The target is a Cupin 2 barrel domain protein, or possibly one domain of it: MSYTKANYEDVDAVGGGLHFLRDELDCVELGFSVLEADPDWSGKPHDHAEQGHEEVYYLVSGEATLVVEDKELDLEPGDAVRVSPEDTRELRNGPEESTFVIAGAP

The starting binder is a nanobody, numbered sequentially along its chain: QVQLQESGGGLVQAGGSLRLSCAASGSPISLYIVTWYRQAPGKQREWVATMWEDGSTEYASSVEGRFTLSRDNAKNTVYLQMNSLKPEDTAVYYCNLTLDFRRYWGQGTQVTVSS

Here is the predicted structure of the unmutated complex.
Amino acid sequence: MSYTKANYEDVDAVGGGLHFLRDELDCVELGFSVLEADPDWSGKPHDHAEQGHEEVYYLVSGEATLVVEDKELDLEPGDAVRVSPEDTRELRNGPEESTFVIAGAP
Amino acid sequence: QVQLQESGGGLVQAGGSLRLSCAASGSPISLYIVTWYRQAPGKQREWVATMWEDGSTEYASSVEGRFTLSRDNAKNTVYLQMNSLKPEDTAVYYCNLTLDFRRYWGQGTQVTVSS
């Protein structure tokens, strides 16, 4: 089979809004997730230093702030942020629902 | 590869309590995001609660204040303490472990709350 199709709305979310698509898409090299963040939702500060994942956060709709180490990055739709595995990141959603795509590798 | 087993389900009267267990083997449970879901007959599976890697927890509004997650690393187990149970809590409860964008599911444990 040369392709796999999935819809994130058919995937059971983690934490109410985070949809992991890696398994549904049978990805080997990529992580791919869709986050629907509720108004005023905040993620937890974390890094991927042990895992070695480079990640990109792409804002599809809404507005949010991504805090990388101590730098606050205000995001609007269309913004993309690459985060190195060792850097601590924390996502802080704004006053309305937001949708992110989050991709990572390896 | 991590494997997991849910347990602790059963029949209980409304207002009662149950403690569900999600026991992992093959990998330390503390490395994983641990999430409980439930599915009533004919319904979509719904999110119940999540314990993040740092031990912080989040709950669905329908269970907040009644359900509590805890983790015992020595037993490699996460618990879902369910208090003040209601008939609408009746469902099969599933534990899910998530690491590196991958998810691992148990087979589920039935909880039945009689009125």
């Amino acid at each position: 089979m040369s392709y796999t199709k999935a819809n994130y709305e058919d995937v059971d979310a983690v934490g109410g809004g985070l949809h992991f698509l890696r398994d549904e898409l049978d990805c080997v090299e990529l992580g791919f997730s869709v986050l629907e963040a509720d108004p005023d939702w905040s993620g937890k500060p974390h890094d991927h230093a042990e895992q070695g994942h480079e990640e990109v956060y792409y804002l599809v709709s809404g507005e949010a702030t991504l805090v990388v180490e101590d730098k606050e990055l205000d995001l609007e739709p269309g913004d993309a942020v690459r985060v190195s595995p060792e850097d601590t990141r924390e996502l802080r959603n704004g006053p309305e629902e937001s949708t992110f795509v989050i991709a990572g590798a390896p | 590869q991590v494997q997991l087993q849910e347990s602790g389900g059963g029949l209980v009267q409304a207002g009662g309590s149950l403690r569900l267990s999600c026991a992992a083997s093959g990998s330390p449970i503390s490395l994983y995001i641990v999430t409980w879901y439930r599915q009533a007959p004919g319904k979509q599976r719904e999110w119940v609660a999540t314990m993040w890697e740092d031990g912080s927890t989040e709950y669905a509004s329908s269970v907040e204040g009644r359900f509590t997650l805890s983790r015992d690393n020595a037993k490699n187990t996460v618990y879902l303490q369910m208090n003040s149970l209601k008939p609408e809590d009746t469902a099969v409860y599933y534990c899910n472990l998530t690491l590196d964008f991958r998810r691992y599911w148990g087979q589920g444990t039935q909880v039945t709350v009689s009125s």

All structures and binding effects described here come from computer predictions of the complex, not from measurements.

Q: What happens when the binder's CDR3 takes L99R and R103M together?

A: The pair is predicted to strengthen binding and becomes the baseline. R99 grazes target E50 and Q51, where leucine grazed only Q51. M103 keeps the contact with target F20 and the backbone hydrogen bond to D23, although positions 103 and 37 both lose hydrogen bonds to the target's D12 backbone. A positive charge near acidic E50 and a nonpolar chain against F20 are both plausible benefits, but neither is tested alone.

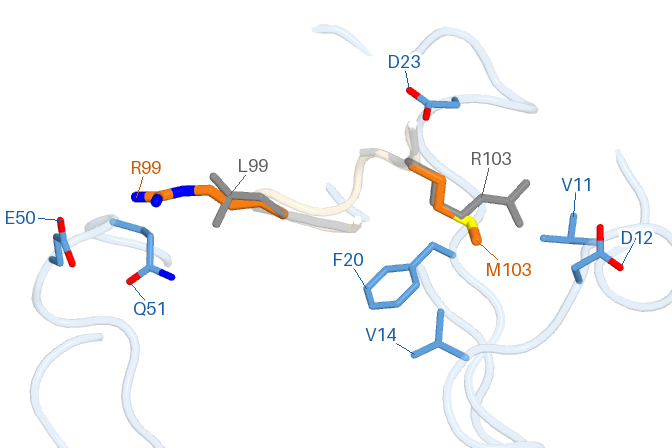
L99R and R103M near target F20, D23, E50 and Q51, with old side chains gray, new ones orange and target residues blue. These views use one predicted model apiece and draw its polar contacts as dashes; some don't hold up in repeat predictions, and the text doesn't count them.

Q: How does S56L, in CDR2, compare?

A: It is expected to reduce affinity, so serine stays. Both residues rest against target K44, and the contacts do not explain the loss. Leucine may be a poor neighbor for the charged lysine.

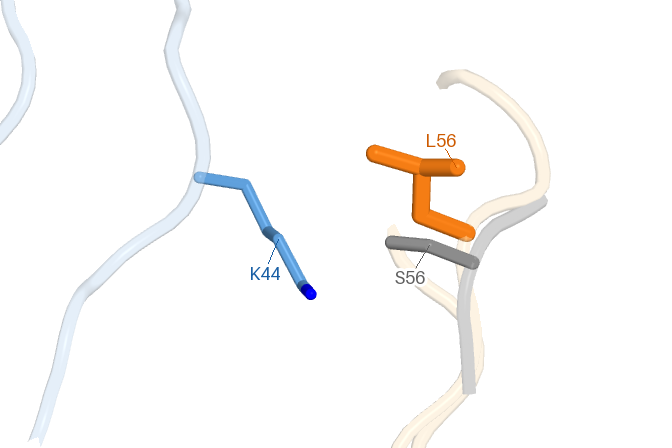
S56L beside target K44.

Q: What about T98V, in CDR3?

A: This variant comes out ahead in the prediction and is carried forward. Valine lies against target F20 just as threonine did. Replacing a hydroxyl with a methyl preserves the shape and probably suits the aromatic ring better.

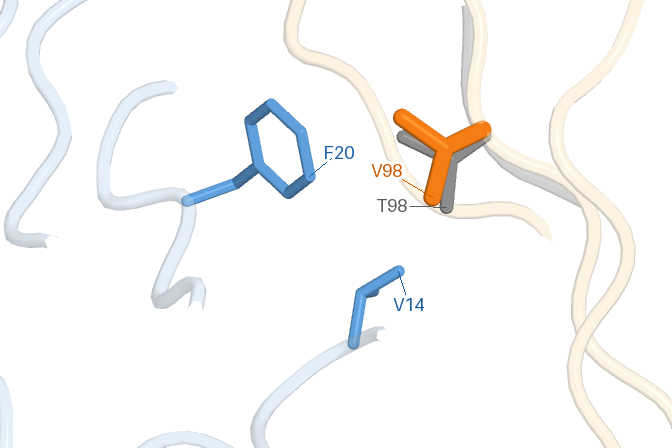
T98V with target V14 and F20.

Q: What do T50K and D54G do together in CDR2?

A: They are predicted to weaken binding greatly, and no reliable bound arrangement emerges. In the baseline, T50 sits against target G15 and hydrogen bonds to its backbone, while D54 brushes target K44. Lysine may be too long for that close approach, and glycine removes a negative charge near K44. Either could be responsible.

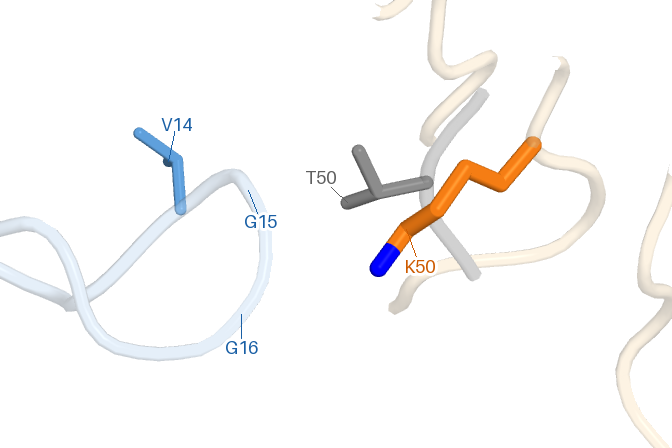
T50K near target V14, G15 and G16.

Q: Suppose the binder takes T50D in CDR2 with R99L in CDR3?

A: The variant falls behind in the prediction. D50 keeps the hydrogen bond to target G15 but no longer packs there. R99, which in the current baseline forms a salt bridge with target E50, gives way to a leucine with no stable partner. Binder W52 also loses target G15, and binder E58 trades its hydrogen bond to W41 for contact with K44. The cost cannot be assigned to one mutation.

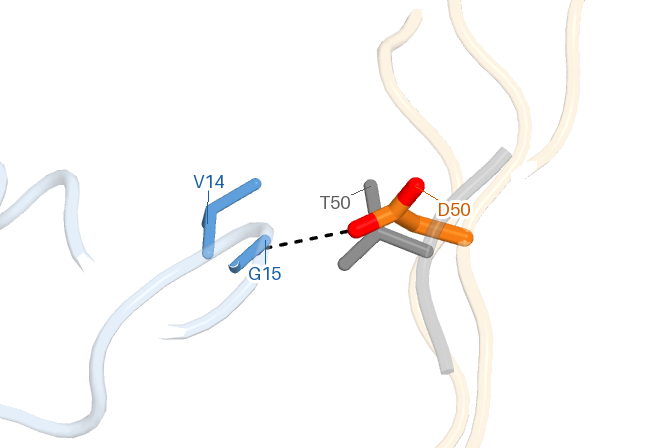
T50D beside target V14 and G15.

Q: How does the CDR3 mutation D100F fare?

A: A large drop in affinity is expected. The backbone hydrogen bond to target R22 survives, and phenylalanine lies against Q51 and H53, but it cannot make aspartate's hydrogen bond to H53. Neighboring binder F101 also loses H53 while gaining target F32 and S33. The bulky ring probably both removes a polar anchor and displaces its neighbor.

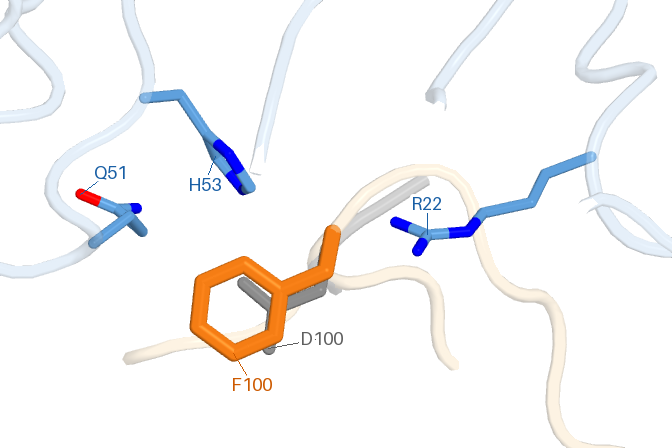
D100F among target R22, Q51 and H53.

Q: What is the effect of T35N, in CDR1?

A: Predicted binding is essentially unchanged, and the baseline keeps threonine. Asparagine makes fuller contact with target V14, and binder R99 gains Q51. Meanwhile, binder W52 and M103 lose their contacts with target G15 and F20, respectively, so gains and losses may cancel.

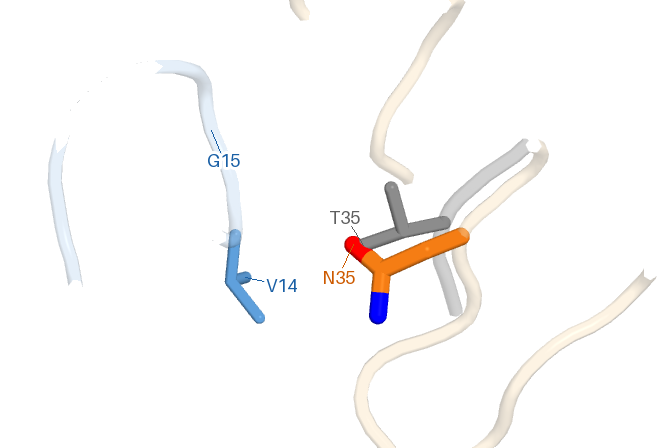
T35N next to target V14 and G15.

Q: And T35I in CDR1 combined with D100G in CDR3?

A: This pair comes out far behind in the prediction, with no dependable placement on the target. T35 only skimmed target V14, whereas D100 hydrogen bonded to H53. Glycine removes that side chain and may loosen the loop, though isoleucine could share the blame.

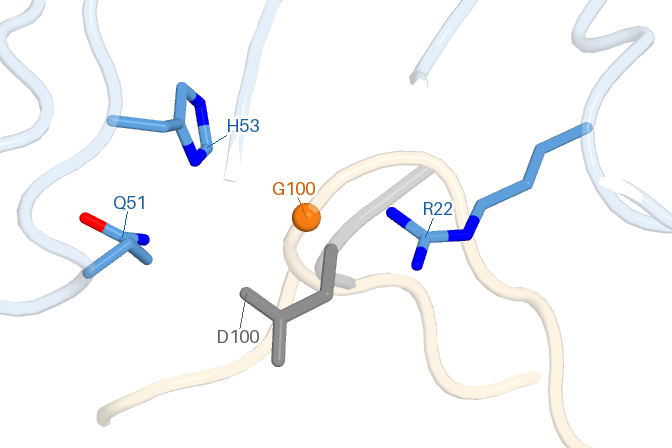
D100G with target R22, Q51 and H53.

Q: What follows from F101L, in CDR3?

A: It is predicted to weaken binding sharply. Phenylalanine touches target F20, R22, G31, H53 and G104, while leucine loses H53 and G104. Binder D100 also stops packing against H53, and W52 against G15. Leucine is hydrophobic too, but seems to lack the reach and flat face this pocket favors.

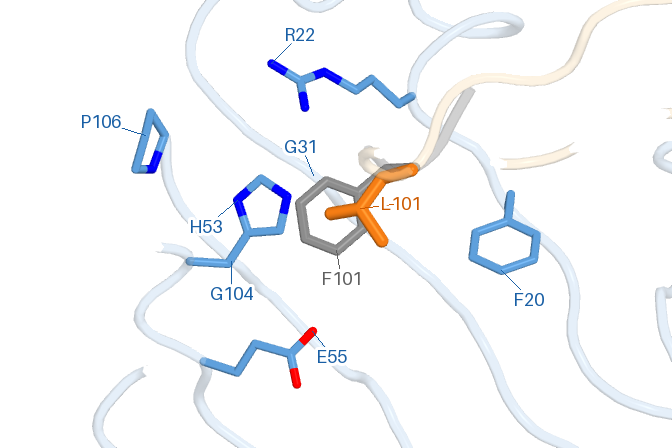
F101L amid target F20, R22, G31, H53 and G104.

Q: Where do I33W in CDR1 and R99T in CDR3 take the design?

A: Together they are expected to reduce affinity substantially. I33 barely reached target V14 and F20, whereas tryptophan presses against G15 and L18. T99 meets target H48 in place of the E50 salt bridge. The binder shifts, making new contacts that include a salt bridge from its D54 to target K44, but framework Y37 lets go of target D12 and A13. The added bulk, the lost charge or both may drive this move.

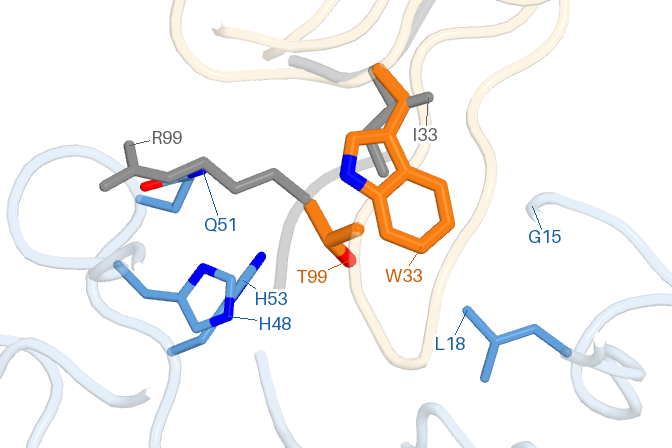
I33W and R99T with target G15, L18, H48, Q51 and H53, the old binder overlaid on the new pose.

Q: What does the binder's CDR3 do with F101V?

A: Predicted binding is much weaker, and the complex cannot be modelled with confidence. Valine is shorter even than leucine and presumably leaves much of the space between target F20 and H53 empty.

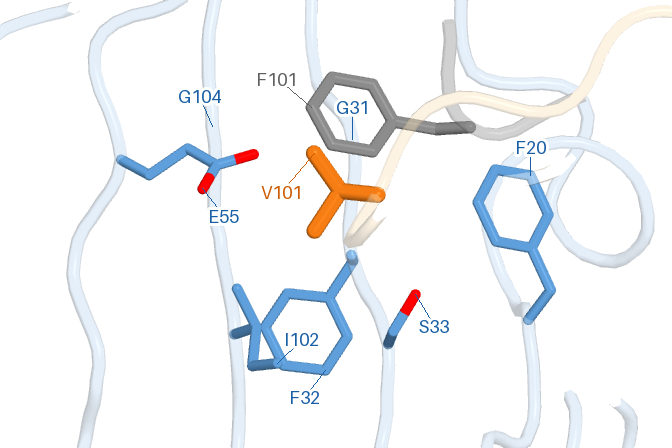
F101V near target F20, G31, S33, E55 and G104.

Q: And with F101Y?

A: This mutation is expected to enhance affinity, and it joins the baseline. Tyrosine retains all of phenylalanine's contacts and adds a hydrogen bond to target E55. The ring apparently fills the pocket while its hydroxyl reaches an acidic partner.

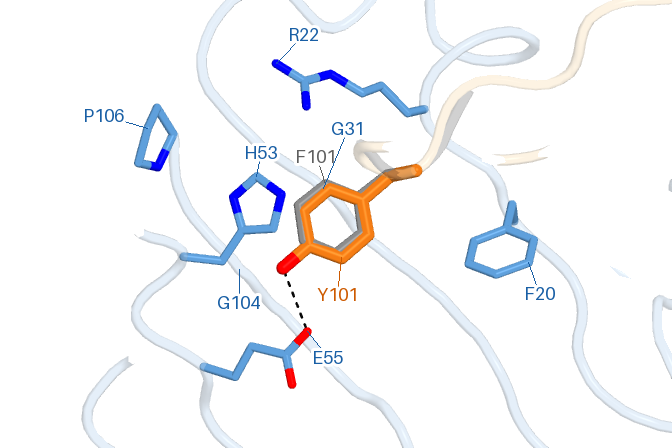
F101Y amid target F20, R22, G31, H53, E55 and G104.

Q: How does R99S, in CDR3, turn out?

A: It trails the baseline by a wide margin in the prediction. The salt bridge to target E50 disappears, and serine finds no lasting contact. Losing the charge, the length or both could account for this.

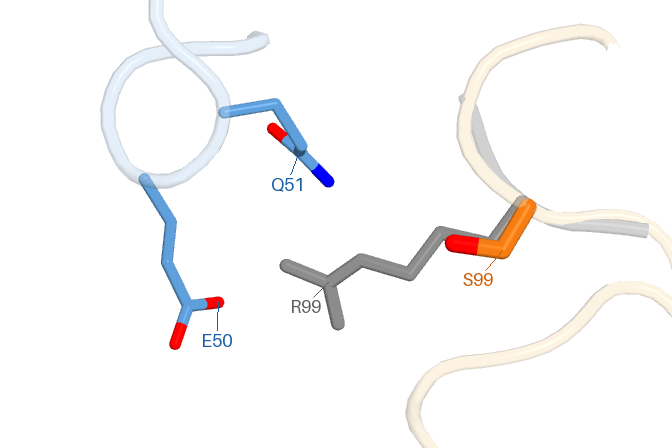
R99S near target E50 and Q51.

Q: How about R99K at the same position?

A: Expected affinity is about the same, so arginine stays. Lysine also lacks a steady target contact, which suggests that the salt bridge itself is dispensable. What may matter is a long, positively charged side chain near this acidic part of the target.

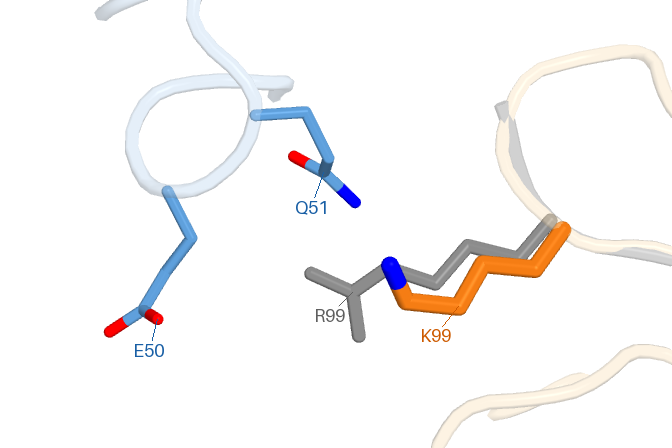
R99K near target E50 and Q51.

Q: What comes of D54T in CDR2 with Y101L in CDR3?

A: The combination is predicted to weaken binding markedly. T54 only brushes target K44 and P45, much as aspartate brushed K44. L101 gives up target H53 and G104, along with the hydrogen bond to E55. Leucine here was already costly by itself, making it the likelier cause, while the effect of D54T remains unknown.

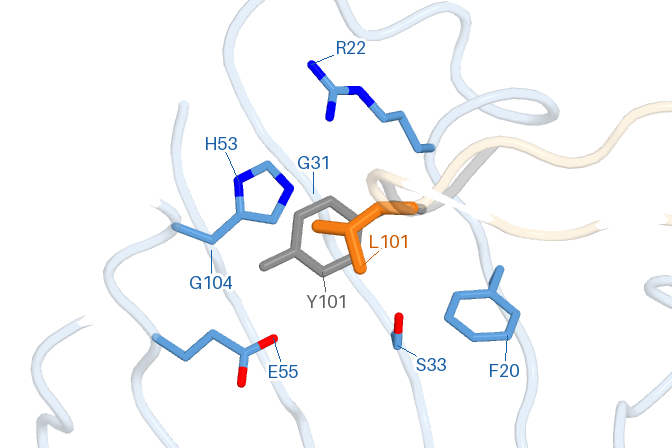
Y101L with target F20, R22, G31, H53, E55 and G104.

Q: What does V98L do in CDR3?

A: It comes out behind in the prediction, and valine is retained. Leucine still lies against target F20, and binder R99 gains contact with Q51, so the contacts offer no clear explanation. A compact, beta-branched side chain may fit this spot better.

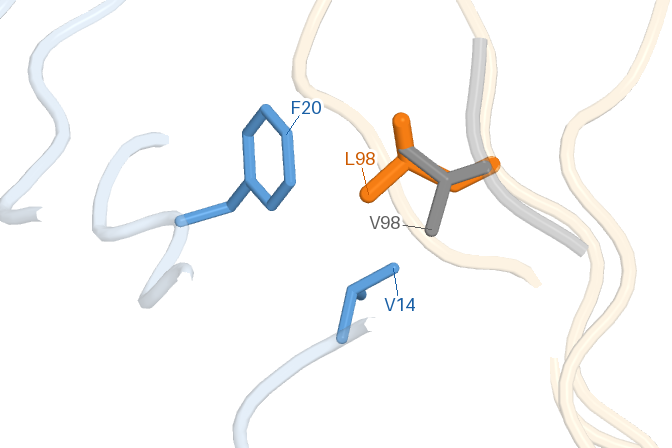
V98L with target V14 and F20.

The best design overall carries T98V, L99R, F101Y and R103M, and is predicted to bind far more strongly than the starting nanobody: QVQLQESGGGLVQAGGSLRLSCAASGSPISLYIVTWYRQAPGKQREWVATMWEDGSTEYASSVEGRFTLSRDNAKNTVYLQMNSLKPEDTAVYYCNLVRDYRMYWGQGTQVTVSS

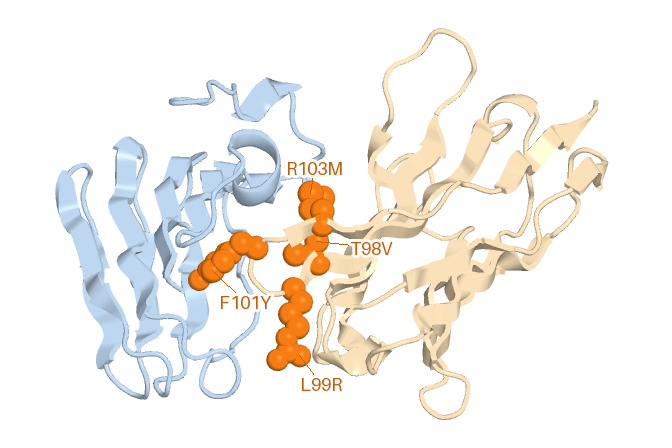
The whole final complex, with the target pale blue, the binder pale orange and the side chains that differ from the start as orange spheres.

Against this target, the predictions favor a CDR3 built around an aromatic residue at binder position 101, preferably tyrosine, which sits among target F20, R22, G31, H53 and G104 and hydrogen bonds to E55. Beside it, they favor aspartate at 100 for target H53, arginine or lysine at 99 near target E50, and compact, nonpolar valine at 98 against target F20. Methionine at 103 also meets F20, though its own contribution was never isolated.

The rest of the modelled interface comes from residues kept from the start. Binder Y37, R45 and W105 gather around target D12 and A13, while W47, T50 and W52 cover the stretch from target V14 to L18. Binder E58 hydrogen bonds to target W41, and binder R102 forms a salt bridge with target D23.

The predictions disfavor leucine or valine at 101, phenylalanine at 100, serine at 99, and leucine at 56 or 98. Charged residues at 50, glycine at 100 and tryptophan at 33 also call for caution, although they were tried only alongside other mutations.